Exploring an antibody interface with the SdrD CNA-B domain

The starting design was an antibody Fv that had no reliably predicted position on its target, a CNA-B domain of serine-aspartate repeat-containing protein D (SdrD) from Staphylococcus aureus. All structures and outcomes here were computed, not measured.

Target sequence: VYKIGNYVWEDTNKNGVQELGEKGVGNVTVTVFDNNTNTKVGEAVTKEDGSYLIPNLPNGDYRVEFSNLPKGYEVTPSKQGNNEELDSNGLSSVITVNGKDNLSADLGIYKP

Starting design: VH: QVQLVQSGAEVKKPGSSVKVSCKASGYTSSNINASWVRQAPGQGLEYLGYINDGAGTTNYNDKFKGRVTITADKSTSTAYMELSSLRSEDTAVYYCARDNPRNGDFGMAVWGQGTMVTVSS VL: DVVMTQSPLSLPVTLGQPASISCRSSQSVLSPTGTNFLYWFQQRPGQSPRRLIYKASNRDSGVPDRFSGSGSGTDFTLKISRVEAEDVGVYYCMQDLHFPYTFGQGTKLEIK

Antibody residues are marked HC for heavy chain or LC for light chain, and the rest belong to the target. Numbering runs sequentially along each chain. Every mutant was built on, and compared with, the best design so far.

HC D105N was predicted to leave stability about the same. Removing this negative charge from CDR-H3 still gave the antibody no definite placement, so the starting design stayed.

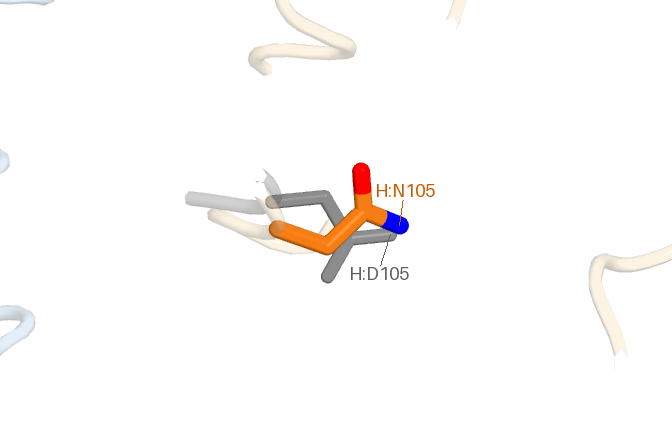
HC D105N, with no target residue near enough to draw; close-ups show the old side chain in gray, the new in orange and target residues in blue. Dashes in these pictures mark polar contacts in a single prediction; the discussion ignores those that don't recur across predictions.

LC T33D, in CDR-L1, was predicted to stabilize the complex greatly and was carried forward. The antibody now took up a defined position. The aspartate residue paired its backbone with that of target V41, lay against G42 and P55, and hydrogen-bonded to the backbone of E43. This suggests that a short polar side chain helped seat the loop against the target strand.

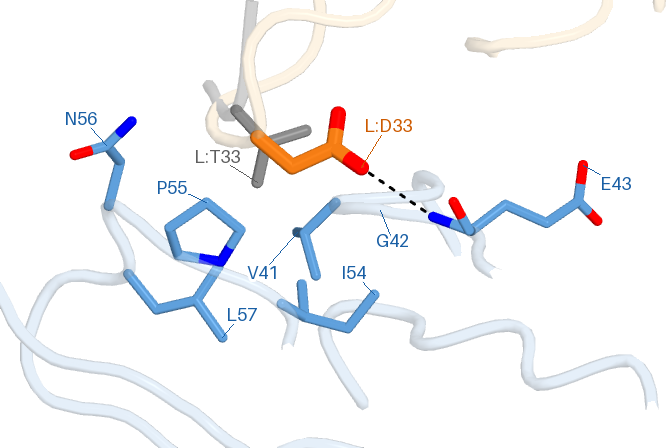
LC T33D beside target V41, G42, E43 and P55.

HC N31V made little difference to predicted stability and was dropped. In CDR-H1, asparagine had touched target S67 and hydrogen-bonded to the N68 backbone. Valine kept S67, reached L69 and L91, and paired backbones with N68. Nearby hydrogen bonds appeared, but CDR-H2 lost contacts with target E65, perhaps offsetting the gains.

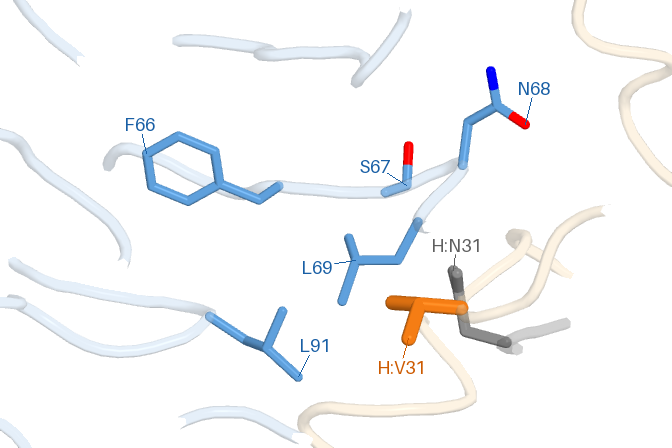
HC N31V among target S67, N68, L69 and L91.

With LC H98Q, the prediction was a more stable complex, and the replacement was kept. Histidine and glutamine at this CDR-L3 position both only grazed target T39, so the contacts do not explain the gain.

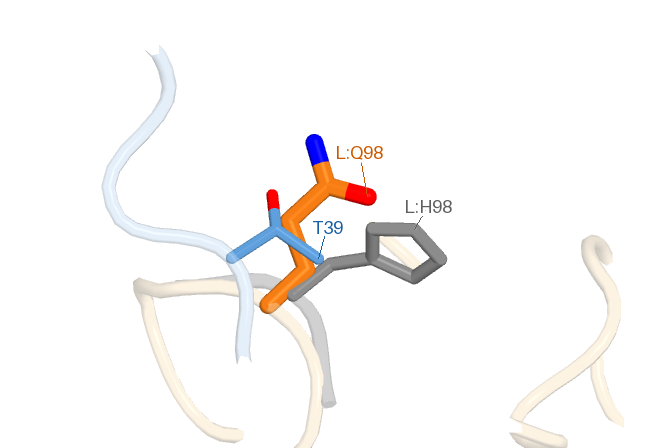
LC H98Q next to target T39.

HC R102L was predicted to stabilize the complex and joined the best design so far. The CDR-H3 arginine had only brushed target N27, leucine found no lasting partner, and HC N31 lost its packing against S67. Shedding a long, charged side chain may have helped, but no new contact accounts for the result.

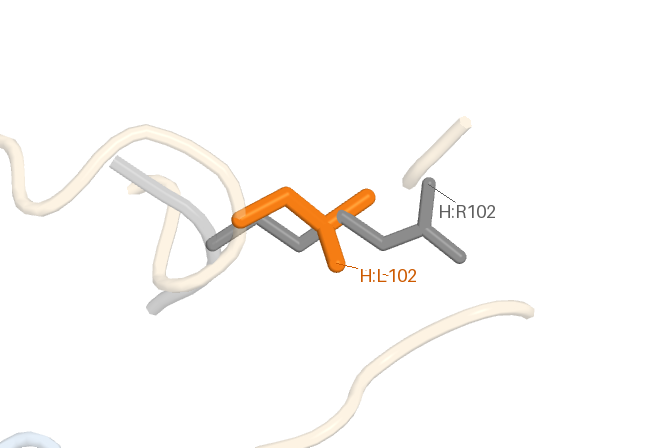
HC R102L, with no target residue close enough to draw.

HC N31S left predicted stability essentially unchanged and was set aside. Asparagine had hydrogen-bonded to the backbones of target N68 and L69, which the shorter serine merely skimmed. New contacts elsewhere, including a hydrogen bond from HC Y27 to the K71 backbone, may have compensated.

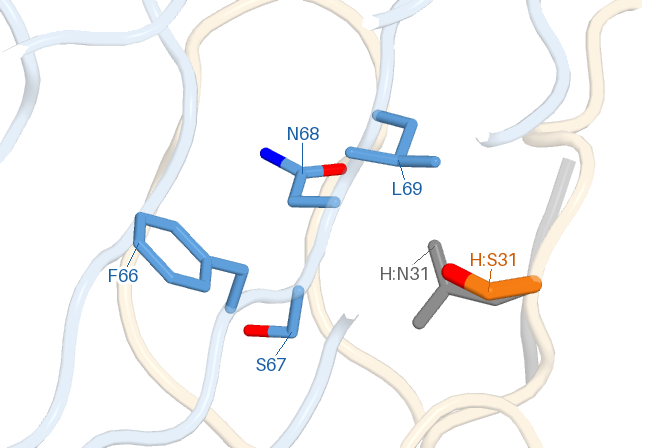
HC N31S near target F66, S67, N68 and L69.

The reversion LC D33T was predicted to destabilize the complex severely. Threonine still touched target P55 but lost aspartate's hydrogen bonds to V41 and E43 and its packing against V41 and G42. Threonine branches close to the backbone, which may hinder a close approach to this strand. Aspartate stayed.

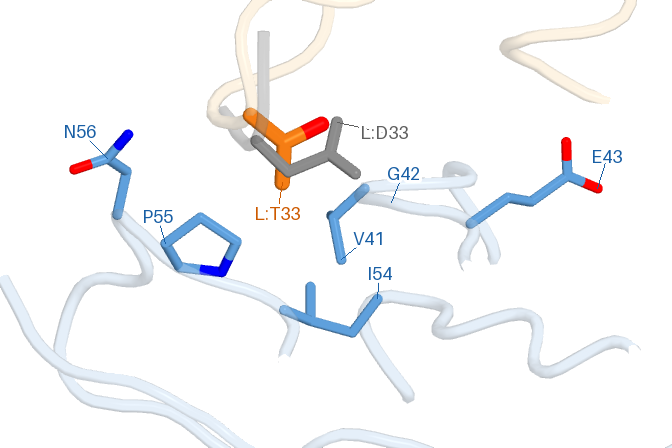
LC D33T beside target V41, G42, E43 and P55.

LC D33E brought a large predicted destabilization and was rejected. Glutamate preserved the charge and the hydrogen bonds, but its packing shifted from target V41 to I54, and LC F37 lost contact with G42. Negative charge alone therefore seemed insufficient, and aspartate's shorter reach probably mattered.

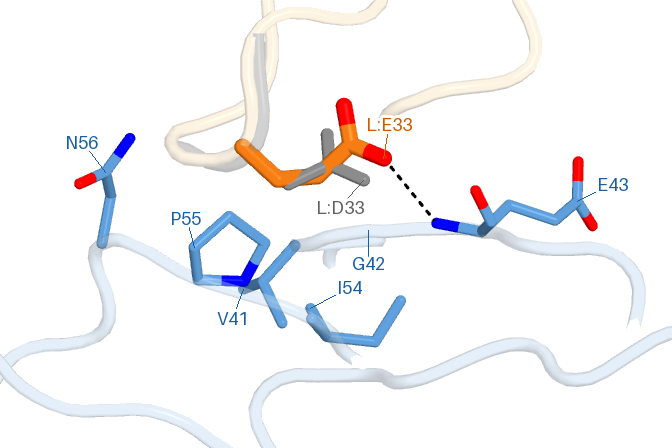
LC D33E with target V41, G42, E43, I54 and P55.

For HC P101K, predicted stability hardly moved, so proline remained. Its backbone had hydrogen-bonded to target N27, whereas lysine bonded to the backbones of N27 and N68 and lay against both. The cost of ordering a more flexible residue may have cancelled the extra contacts.

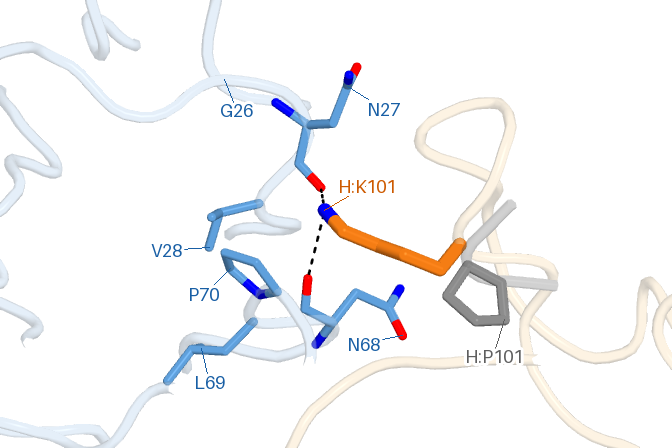
HC P101K near target N27, N68 and their neighbors.

LC L97T was predicted to destabilize the complex and was discarded. The backbone hydrogen bond to target K40 survived, but leucine's packing against T39 and K40 disappeared. Lysine has a long hydrocarbon stem, which a leucine can probably cover better than a small, polar threonine.

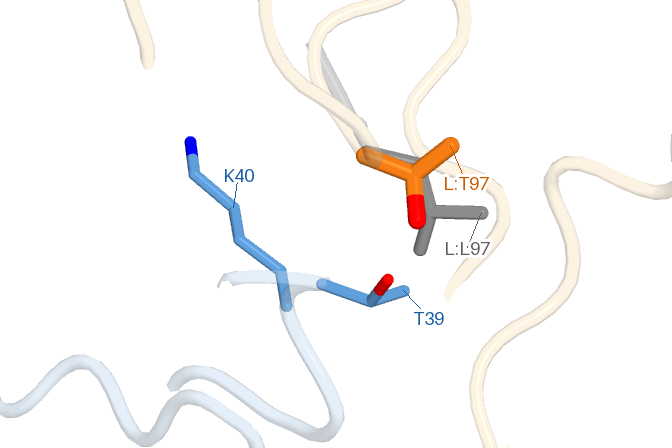
LC L97T beside target T39 and K40.

HC G54I, in CDR-H2, came out about neutral for predicted stability and was not kept. Glycine had scarcely reached target L91, while isoleucine rested against S67 and L69. HC S30 lost its backbone pairing with L69, however, so the antibody may have traded one hold for another.

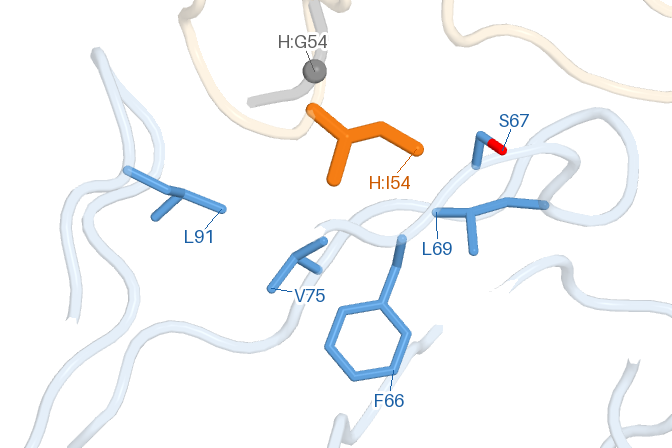
HC G54I among target F66, S67, L69 and L91.

LC P32D was predicted to destabilize the complex sharply, and proline was retained. It had nestled against target V41 and hydrogen-bonded through its backbone to N56. With aspartate, the antibody could no longer be placed reliably. Losing the rigid nonpolar ring, or adding a charge beside LC D33, may have disturbed the loop.

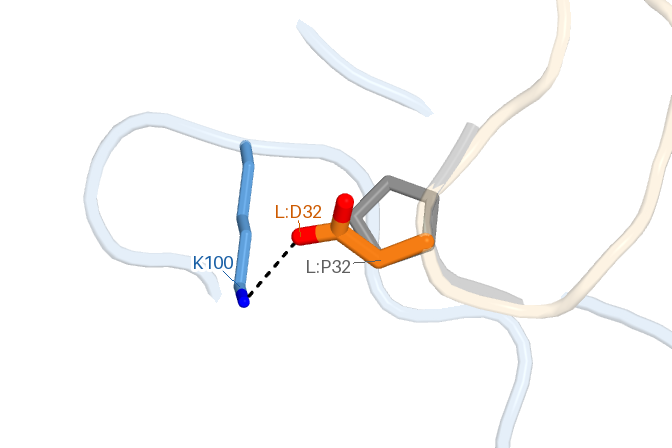
LC P32D, with the old binder laid onto the new pose and target K100 drawn.

HC G54L neither stabilized nor destabilized the modelled complex appreciably. Where glycine had made only glancing contact, leucine packed against target F66 and L69 and paired backbones with L91, while LC F37 lost G42. As with isoleucine, filling this space brought no clear benefit, and glycine stayed.

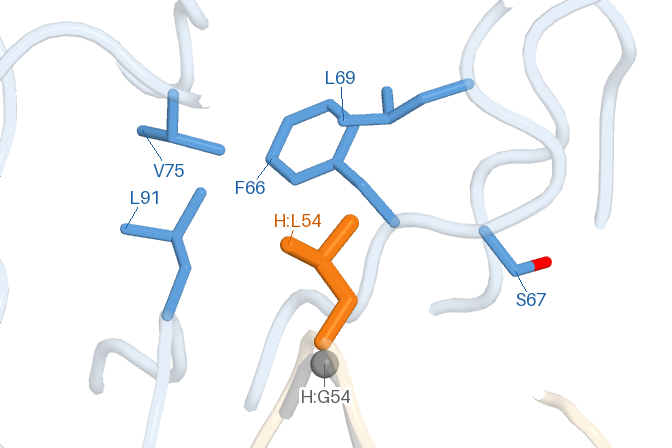
HC G54L among target F66, S67, L69 and L91.

Predicted stability held steady with HC G104F, which was not carried forward. Phenylalanine turned glycine's faint contacts with target N27 and V45 into real packing, but LC F37 came away from G42. There appeared to be room for a ring here without much need for one.

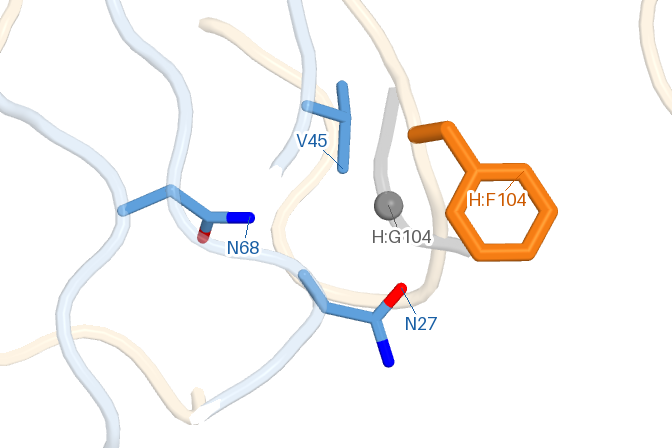
HC G104F near target N27, V45 and N68.

LC D33P strongly destabilized the complex in the prediction and was rejected. Aspartate's hold on target V41 through E43 gave way to an uncertain placement of the antibody. Proline lacks a backbone NH and restricts loop shape, either of which could prevent pairing with the strand.

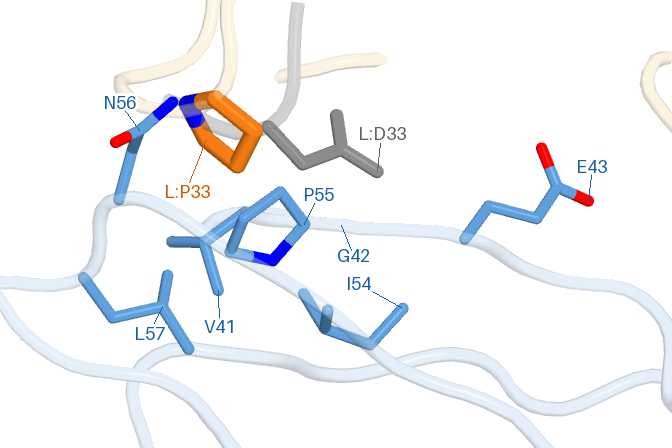
LC D33P with target V41, G42, E43 and P55.

LC P32V yielded a less stable predicted complex and was dropped. Valine kept proline's packing against target V41 but lost the backbone hydrogen bond to N56. Together with the larger setback from aspartate, this suggests that both nonpolar contact and proline's backbone shape mattered.

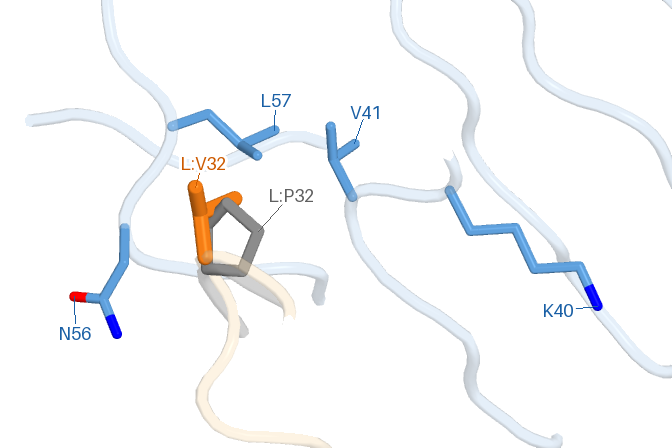
LC P32V beside target K40, V41, N56 and L57.

HC T57K had no clear effect on predicted stability, and threonine remained. It had lightly touched target E65, whereas lysine placed a positive charge near R63. Gains elsewhere, such as HC A55 against target S92, may have balanced any repulsion.

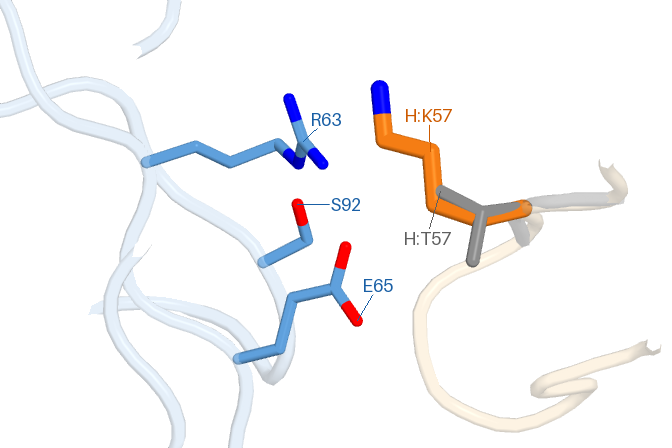
HC T57K near target R63, E65 and S92.

HC S30F was predicted to stabilize the complex slightly and was kept. Serine had hydrogen-bonded to the backbones of target L69 and Y73. Phenylalanine paired its backbone with N68 and L69 and packed against L69, P70 and Y73, a largely nonpolar patch that plausibly suits an aromatic ring. HC S29 and HC N31 gained hydrogen bonds, but CDR-H2 lost contacts with target E65, perhaps limiting the benefit.

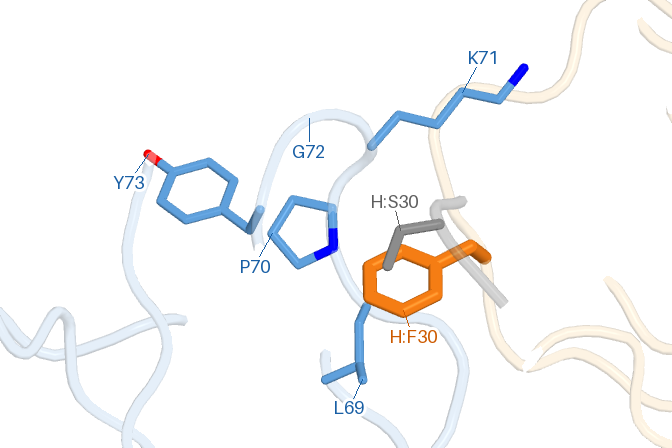
HC S30F beside target L69, P70, K71, G72 and Y73.

The best design overall combined LC T33D/H98Q with HC S30F/R102L. Its complex was predicted to be far more stable than that of the starting design, with moderate confidence in the modelled interface.

Final design: VH: QVQLVQSGAEVKKPGSSVKVSCKASGYTSFNINASWVRQAPGQGLEYLGYINDGAGTTNYNDKFKGRVTITADKSTSTAYMELSSLRSEDTAVYYCARDNPLNGDFGMAVWGQGTMVTVSS VL: DVVMTQSPLSLPVTLGQPASISCRSSQSVLSPDGTNFLYWFQQRPGQSPRRLIYKASNRDSGVPDRFSGSGSGTDFTLKISRVEAEDVGVYYCMQDLQFPYTFGQGTKLEIK

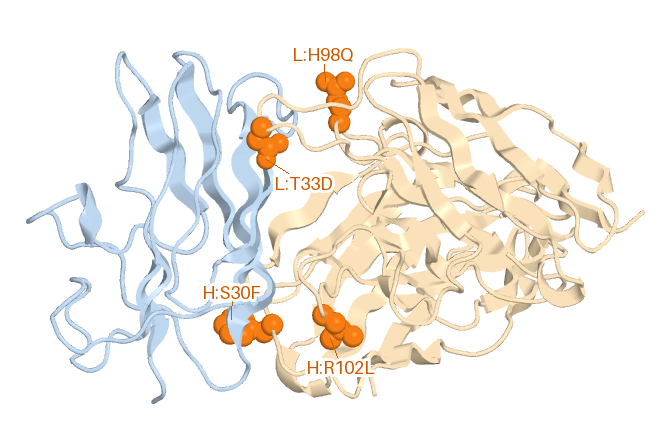
The whole final complex, with the target in pale blue, the binder in pale orange and side chains that differ from the start as orange spheres.

Against this target, the predictions favored a light chain seated along the stretch from T39 to E43. Aspartate at LC 33 mattered most among the gains, supported by a rigid proline at LC 32 against V41 and a nonpolar leucine at LC 97 against T39 and K40. Glutamine at LC 98 hydrogen-bonded to T39 in the final model. Salt bridges from LC K55 to E43 and LC D96 to K40 added to this side, although neither was tested by replacement.

On the heavy chain, the predictions favored CDR-H1 backbone pairing with target N68, L69 and K71, with a slight preference for phenylalanine over serine at HC 30. HC F106, never varied, covered target T29, E43 and V45, and leucine was preferred to arginine at HC 102 for unclear reasons. Extra bulk at HC 54 or HC 104, or lysine at HC 57 or HC 101, offered no clear advantage. The replacements the predictions argued against were threonine, glutamate or proline at LC 33, aspartate or valine at LC 32, and threonine at LC 97.